Student: How does this nanobody sit on its target, a DNA-binding protein from Neisseriaceae, or possibly one domain of it?

Target: MKNKNMKKHITDLRNALYNHDLTVASEEDSPAFPAMWTLSHPYFTLPMTIAFYNVNDISVIPLHESFGCYLMEQPEISLYFTKTNRHSWQRDLTVFIKTLMQYIHSTEAKRDKVVRKDI

Starting nanobody: EVQLVESGGGLVEAGGSLRLSCVASGLIKRLALMAWFRQVPGQEREFVSHIIWFKGFTYYADSVKGRFTISRDNAKNAMYLQMNELKPDDTAVYYCAASTLIPSGSTSPEYYEFWGQGTQVTVSS

In silico complex, binder last:
Amino acid sequence: MKNKNMKKHITDLRNALYNHDLTVASEEDSPAFPAMWTLSHPYFTLPMTIAFYNVNDISVIPLHESFGCYLMEQPEISLYFTKTNRHSWQRDLTVFIKTLMQYIHSTEAKRDKVVRKDI
Amino acid sequence: EVQLVESGGGLVEAGGSLRLSCVASGLIKRLALMAWFRQVPGQEREFVSHIIWFKGFTYYADSVKGRFTISRDNAKNAMYLQMNELKPDDTAVYYCAASTLIPSGSTSPEYYEFWGQGTQVTVSS
């Protein structure tokens, strides 16, 4: 696995996910595509895949200097970091996690219409 | 599966303008990248422009930068290519393409999962 030595901002993302019980269960990358993270959660079994991309020029900028990412299952749930927006990073990360958790809970509620929980 | 349908091609005089449309349908919720390519018979498909679907970030080939504008309308699930200051060298079949991934370091057609059937653009001198 390449790119395990990620920049502070990618580490911030991983830690923020972990603080909401979302762990990176597998990582995938290739010369043609940026890293992809398959997430797992102890209770939620819905598919959750974060895909990464280069923000300013998909042909040039290394992932660790700037990046974007999105939930493959709903790409509107997305986050990016560049030098231009670095002062809002912590807020943007917080909003991303909040939006992701809202999506997870909403999707789980829809799936529960088929399988009822007693508690 | 995703279906892409282009429209808006035709014959136009050099210096003129044309607007291409691409409407996406099917399992489009996961689309992340949409692009325009063009092809002249006997040549490989050439990258024209792309748009990151959920953020509106755009990128253009040098040959069309400043003349062409890519845009989207998420309500209609449509992508557009406004082509201004057209030249005879812009004559080609234009293809809409889409992917659930955003390829790193490549504007190559092999990284796109879904393709339209193409629309002919002919620029007369």
């Amino acid at each position: 696995m390449k790119n395990k030595n990620m920049k502070k901002h990618i580490t911030d993302l991983r830690n923020a996910l972990y603080n909401h019980d979302l762990t990176v269960a597998s990582e995938e990358d290739s010369p043609a595509f940026p890293a992809m993270w398959t997430l797992s959660h102890p209770y939620f079994t819905l598919p959750m895949t974060i895909a990464f991309y280069n923000v300013n020029d998909i042909s040039v900028i290394p992932l660790h200097e700037s990046f974007g990412c999105y939930l493959m299952e709903q790409p509107e749930i997305s986050l990016y970091f560049t030098k231009t927006n670095r002062h809002s990073w912590q807020r943007d990360l917080t909003v991303f996690i909040k939006t992701l958790m809202q999506y997870i809970h909403s999707t789980e509620a829809k799936r529960d219409k088929v399988v009822r929980k007693d508690i | 599966e995703v279906q892409l349908v282009e429209s808006g091609g035709g014959l136009v005089e050099a210096g003129g303008s044309l607007r291409l449309s691409c409407v996406a349908s099917g399992l489009i919720k996961r689309l992340a990248l949409m692009a325009w390519f063009r092809q002249v018979p006997g040549q490989e498909r050439e990258f024209v422009s792309h748009i990151i679907w959920f953020k509106g970030f755009t990128y253009y080939a040098d040959s069309v930068k400043g003349r062409f504008t890519i845009s989207r309308d998420n309500a209609k699930n449509a992508m557009y290519l406004q082509m201004n200051e057209l030249k005879p060298d812009d004559t080609a079949v234009y293809y809409c393409a889409a992917s659930t991934l955003i390829p790193s370091g490549s504007t190559s057609p092999e990284y796109y999962e879904f393709w339209g059937q193409g629309t002919q653009v002919t620029v007369s001198s």

Tutor: These structures and binding effects come from computation, so they are presumably sensible estimates, but none is measured. Numbering is sequential along each chain.

In CDR1, Arg30 hydrogen-bonds to the backbone of target Met72, and Ala32 rests on target Tyr70. In CDR2, Ile52, Phe54, Lys55 and Phe57 cover a patch rich in tyrosine, including target Tyr53, Tyr70 and Tyr80. CDR3 reaches from Tyr70 to the target loop around Phe33. This design is our first parent, the best so far, against which a candidate is judged.

Student: Binder Pro103 lies against target Phe33. What does p.Pro103Phe do?

Tutor: Predicted binding is greatly reduced, and the candidate has no reliable placement on the target. Proline restricts the backbone, so replacing it may loosen CDR3, or the larger ring may not fit.

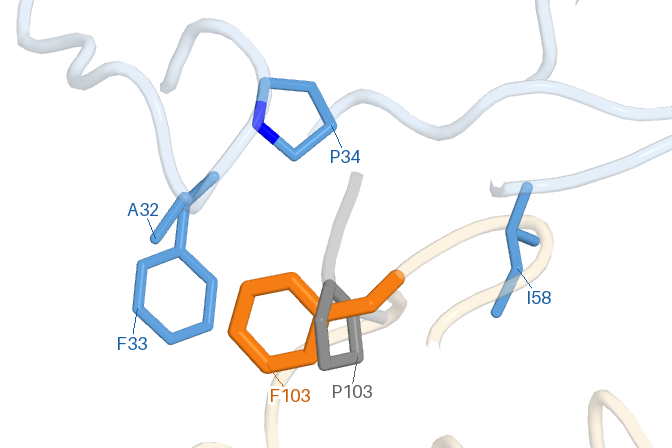
The mutation p.Pro103Phe, overlaid on the parent's pose near target Phe33 and Pro34, with the old side chain gray, the new one orange and target residues blue. Only one of the repeated predictions is pictured each time, with dashes for its possible hydrogen bonds; some don't hold up in repeat predictions, and the text doesn't count them.

Student: Binder Lys29 only grazes target Glu73, Gln74 and Pro75. What about p.Lys29Arg?

Tutor: Predicted binding is essentially unchanged, so the parent stays. Arginine adds a hydrogen bond to the backbone of target Glu73, but at the interface's edge that may be worth little more than a bond to water.

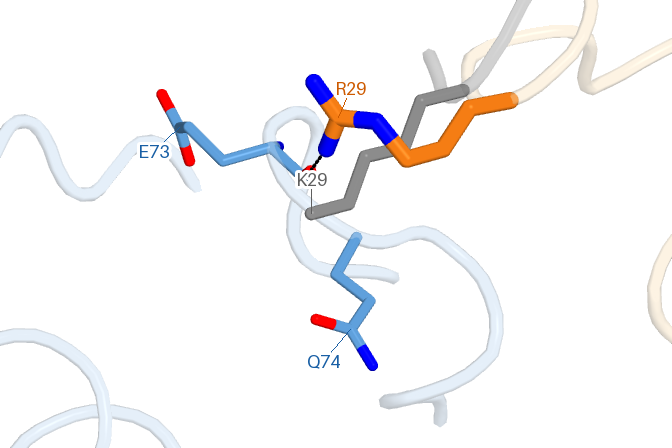
The mutation p.Lys29Arg with target Glu73 and Gln74.

Student: And p.Arg30Trp, at the binder residue bonded to target Met72's backbone?

Tutor: It is predicted to weaken binding sharply, leaving no trustworthy pose. Tryptophan is rigid and uncharged, and probably cannot reproduce arginine's reach and bonding geometry.

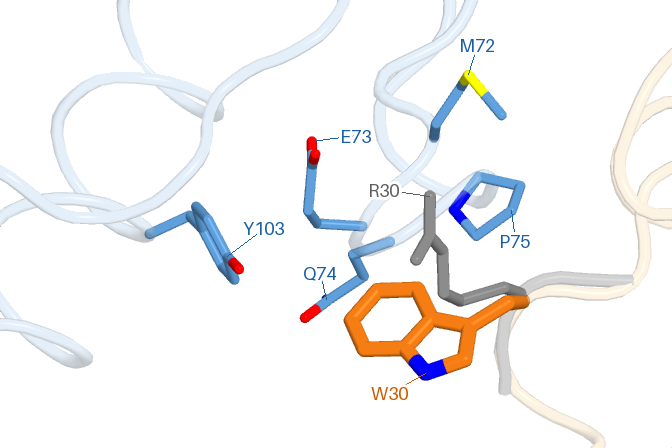
The mutation p.Arg30Trp, overlaid on the parent's pose near target Met72, Glu73 and Pro75.

Student: Suppose that position takes lysine, in p.Arg30Lys/p.Ile52Met. Binder Ile52 contacts target Tyr53.

Tutor: This candidate badly underperforms in silico, and its position is uncertain. Lysine keeps the charge but lacks arginine's flat array of hydrogen-bond donors, while methionine is floppier than isoleucine. Either could be responsible.

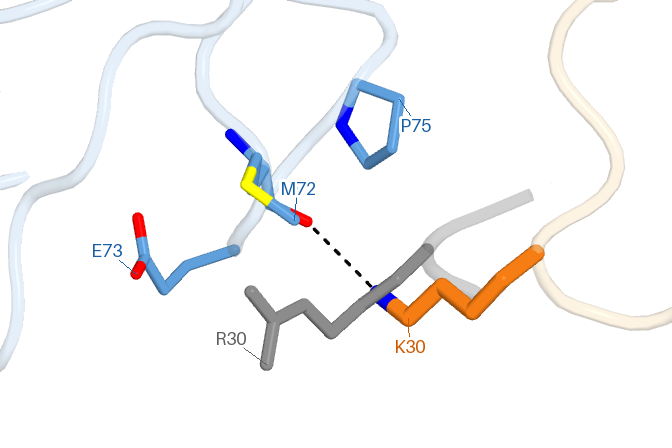
The mutation p.Arg30Lys with target Met72, Glu73 and Pro75.

Student: Binder Thr107 has no consistent contact with the target. How does p.Thr107Val fare?

Tutor: Predicted binding is improved, and this becomes the parent. Valine itself only brushes target Ser59, but binder Ile102 now meets target Ile58, and binder Ser106 forms a backbone-to-backbone hydrogen bond with that same residue. Exchanging a hydroxyl for a methyl may help CDR3 settle against this loop.

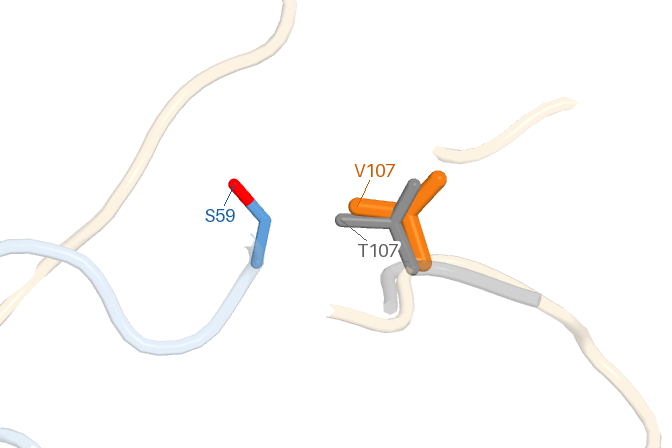
The mutation p.Thr107Val with target Ser59.

Student: Binder Phe57 sits against target Val55 and Tyr80. What happens with p.Phe57Val?

Tutor: The candidate is a poorer predicted binder. Valine hardly reaches Val55 and loses Tyr80, and the Ser106 bond to target Ile58 disappears. New contacts, from binder Arg30 to target Glu73 and binder Tyr59 to target Asp57, do not compensate. The ring seems necessary to span the gap.

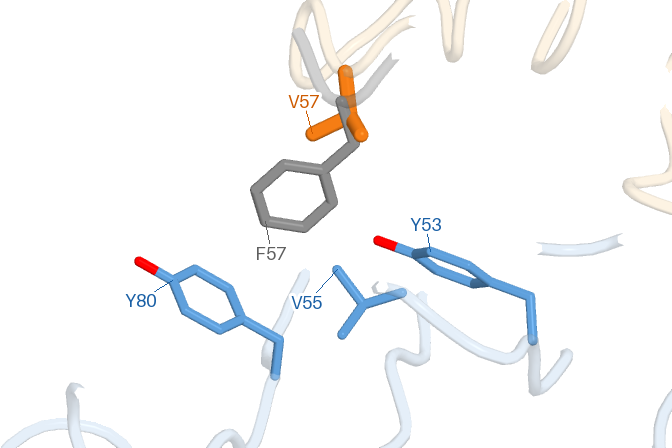
The mutation p.Phe57Val with target Tyr53, Val55 and Tyr80.

Student: How about p.Phe57Pro/p.Pro103Leu, changing that same ring and the proline on target Phe33?

Tutor: It is predicted to bind far more weakly, with no dependable pose. Other substitutions at each position were unfavorable alone, so both may contribute, one removing an aromatic contact and the other a backbone restraint.

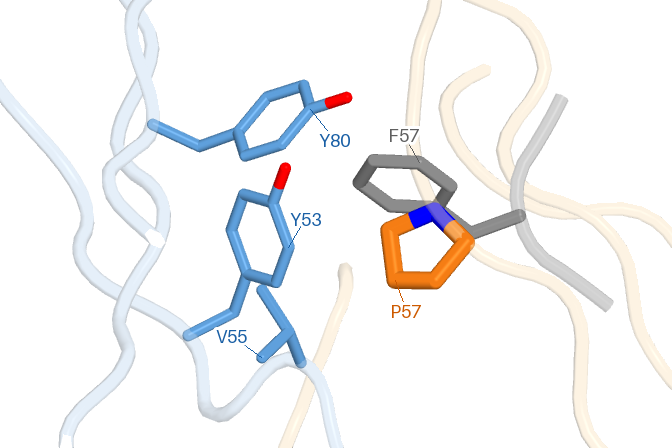
The mutation p.Phe57Pro with target Tyr53, Val55 and Tyr80.

Student: In the parent, binder Leu33 touches target Ile58. What comes of p.Leu33Glu?

Tutor: A large reduction in predicted binding, and no clear docking arrangement. Pressing a carboxylate against isoleucine would probably strip away its water without offering a polar partner.

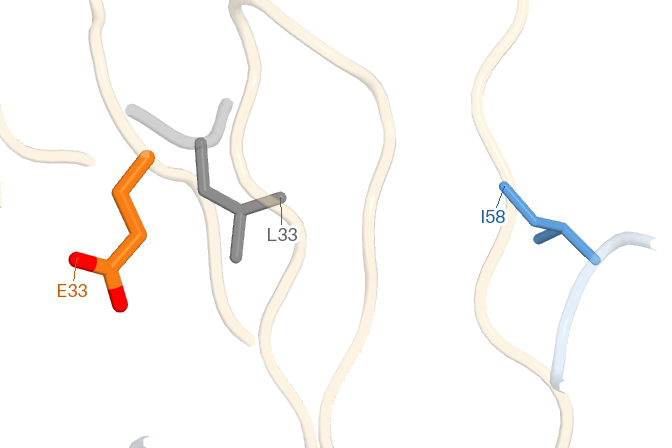
The mutation p.Leu33Glu with target Ile58.

Student: Consider p.His50Ala/p.Ser104Tyr. Binder His50 also touches target Ile58. Binder Ser104 shares a backbone hydrogen bond with target Ala32 and contacts target Phe33, Pro34 and Ile61.

Tutor: The pair outperforms the parent in silico and replaces it. Ala50 scarcely touches Ile58, while Tyr104 exchanges serine's contacts for packing against target Val60 and Ile61. Binder Ser106 now leans on Ile58 instead of bonding to its backbone. The ring may cover more nonpolar surface, and alanine may relieve crowding, but their contributions cannot be separated.

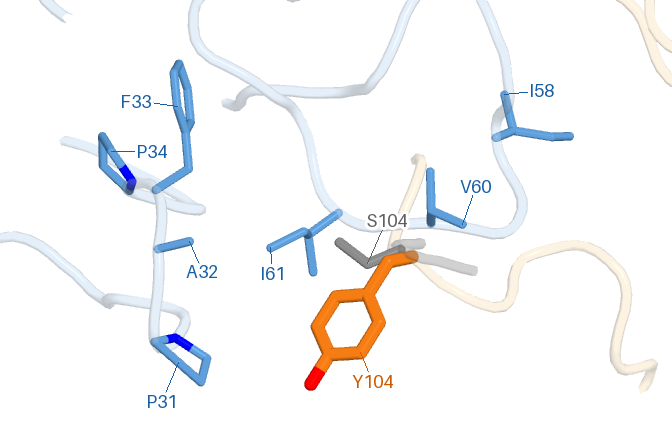
The mutation p.Ser104Tyr with target Ala32, Phe33, Pro34, Val60 and Ile61.

Student: What of p.Leu33Ala/p.Ile102Val? Both binder residues contact target Ile58, and Ile102 also meets target Tyr53 and Tyr70.

Tutor: Predicted binding is much reduced, and no convincing pose emerges. Both side chains remain nonpolar but shrink, which could leave a cavity around Ile58. We cannot tell which loss matters more.

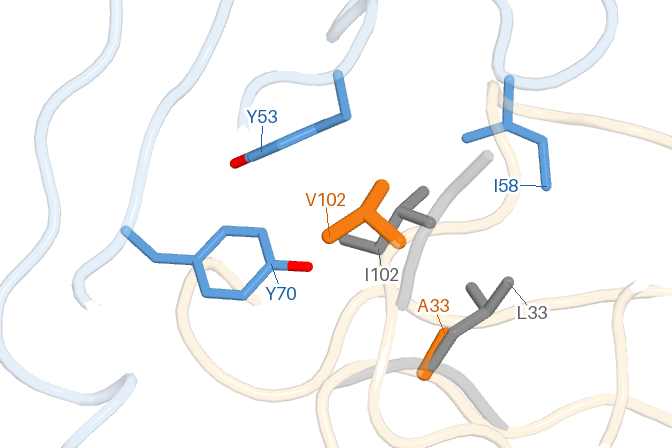
The mutations p.Leu33Ala/p.Ile102Val, overlaid on the parent's pose near target Tyr53, Ile58 and Tyr70.

Student: And p.Leu33Tyr/p.Phe57Leu, at the binder's contacts with target Ile58 and with target Val55 and Tyr80?

Tutor: That is a far poorer predicted binder. Tyr33 still meets Ile58, but Leu57 only skims target Tyr53 and Val55, and misses Tyr80. Binder Phe54 also loses Tyr53, and binder Ser106 loses Ile58. This echoes valine at 57, although tyrosine's bulk at 33 could also disturb the fit.

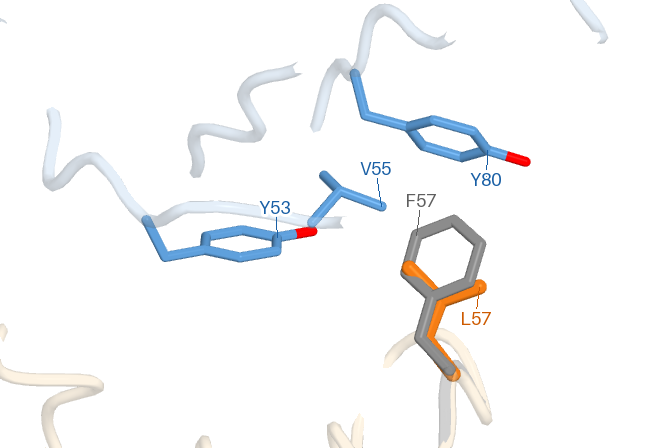
The mutation p.Phe57Leu with target Tyr53, Val55 and Tyr80.

Student: Binder Tyr59 hydrogen-bonds to the backbone of target Val55 and lies along Val55, Asp57 and Ile58. What does p.Tyr59Arg give?

Tutor: It is predicted to weaken binding. Arginine bonds to the backbone of target Asn54 instead, without the ring's packing. CDR3 gains contacts with target Ala32, Phe33 and Tyr70, but binder Ile102 and Ser106 let go of target Ile58, and binder Val107 of target Ser59. Tyrosine probably helps secure that loop in a way one hydrogen bond cannot.

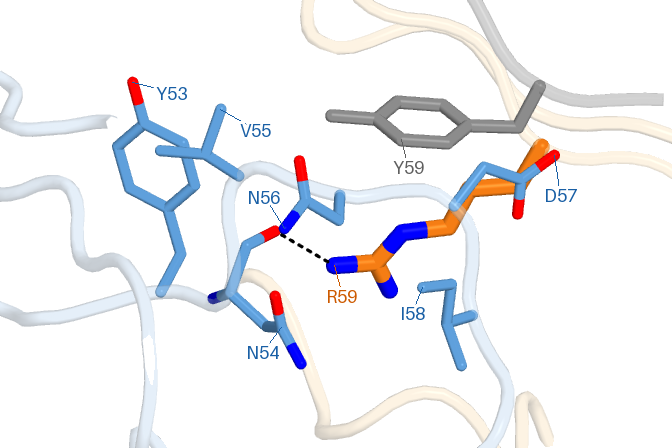
The mutation p.Tyr59Arg with target Asn54, Val55, Asp57 and Ile58.

Student: Then p.Lys29Val/p.Ile102Glu? Binder Lys29 now just brushes target Pro75, while Ile102 nestles among target Tyr53, Ile58 and Tyr70.

Tutor: It underperforms by a wide margin in silico, with no settled pose. Glutamate is the likelier cause, since it would bury a charge in a hydrophobic cluster, but valine at 29 is untested alone.

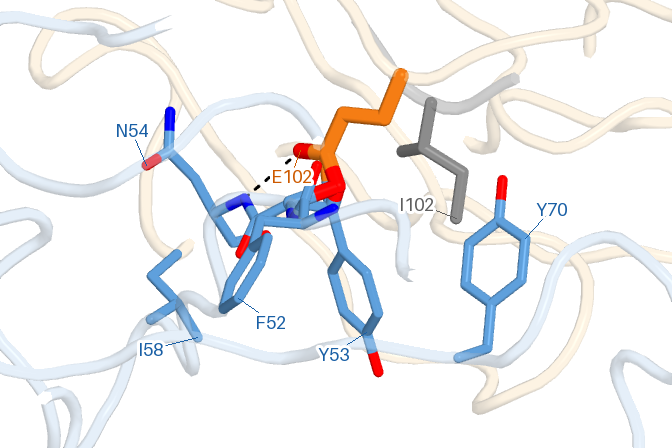
The mutation p.Ile102Glu with target Tyr53, Ile58 and Tyr70.

Student: Binder Phe54 contacts target Tyr53, Tyr70, Pro75 and Ser78, and binder Tyr104 rests on target Val60 and Ile61. How does p.Phe54Glu/p.Tyr104Arg do?

Tutor: This candidate is predicted to bind much more weakly and cannot be placed with confidence. Two rings on largely nonpolar surfaces become charged side chains, and either swap might be enough to disrupt packing.

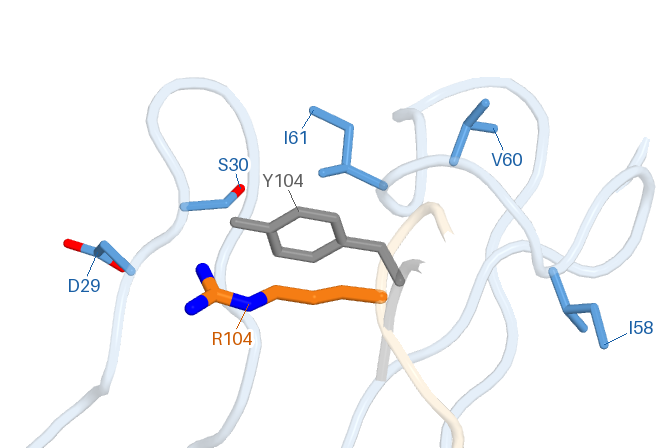
The mutation p.Tyr104Arg, overlaid on the parent's pose near target Ser30, Val60 and Ile61.

Student: What about p.Lys55Ile/p.Tyr111Glu? Binder Lys55 lies on target Tyr80, and in this parent binder Tyr111 has no lasting target contact.

Tutor: Together they are predicted to strengthen binding, so both are kept. Ile55 retains Tyr80, perhaps giving its ring a better nonpolar partner, while Glu111 stays clear of the target. Binder Tyr104 gains contacts with target Ser30 and Pro34 and a hydrogen bond to target Phe33's backbone. Binder Phe54 loses target Tyr53, and binder Ser106 its packing on target Ile58. The contacts do not reveal which mutation drives these shifts.

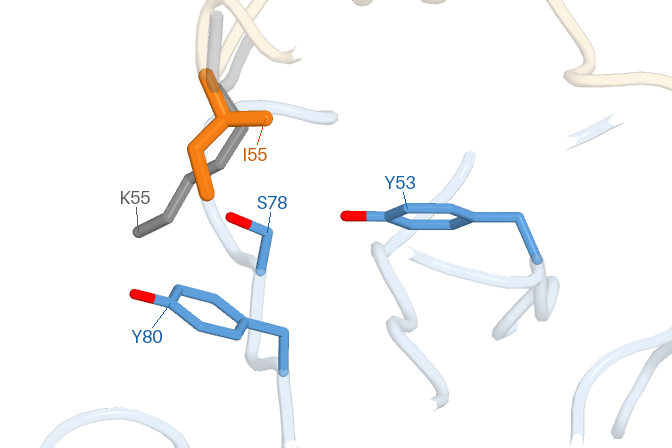
The mutation p.Lys55Ile with target Tyr53, Ser78 and Tyr80.

Student: Which design comes out best overall?

Tutor: That one, carrying p.His50Ala/p.Lys55Ile/p.Ser104Tyr/p.Thr107Val/p.Tyr111Glu. It is a far better predicted binder than the start, with a confidently modelled interface. In the final complex, binder Ser106 again shows its backbone bond to target Ile58.

Final nanobody: EVQLVESGGGLVEAGGSLRLSCVASGLIKRLALMAWFRQVPGQEREFVSAIIWFIGFTYYADSVKGRFTISRDNAKNAMYLQMNELKPDDTAVYYCAASTLIPYGSVSPEEYEFWGQGTQVTVSS

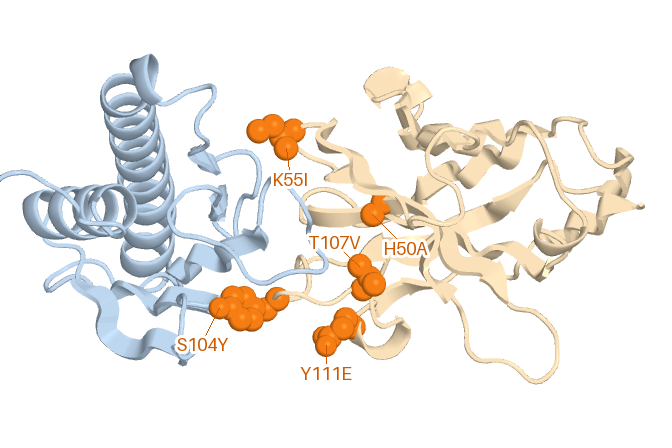
The whole final complex, with the target pale blue, the binder pale orange and side chains that differ from the start as orange spheres.

Student: So what does this target want from a binder?

Tutor: The predictions favor close nonpolar packing around target Ile58, supplied by binder Leu33, Tyr59, Ile102 and Val107. They favor covering target Tyr53, Tyr70 and Tyr80 with rings at binder positions 54 and 57 and isoleucines at 52, 55 and 102. Binder Arg30 and Tyr59 provide hydrogen bonds to the target's backbone, and Pro103 probably shapes CDR3. Tyrosine at 104, accompanied by alanine at 50, links the target's Ser30 and Ile61 loops.

They disfavor charges on those nonpolar surfaces, shrinking the side chains that fill them, and replacing binder Arg30, Phe57 or Pro103. Charge appears tolerated at peripheral binder positions such as 29 and 111. The evidence is firmest for binder positions 30, 33, 57, 59, 103 and 107, where single mutations isolate the predicted effect.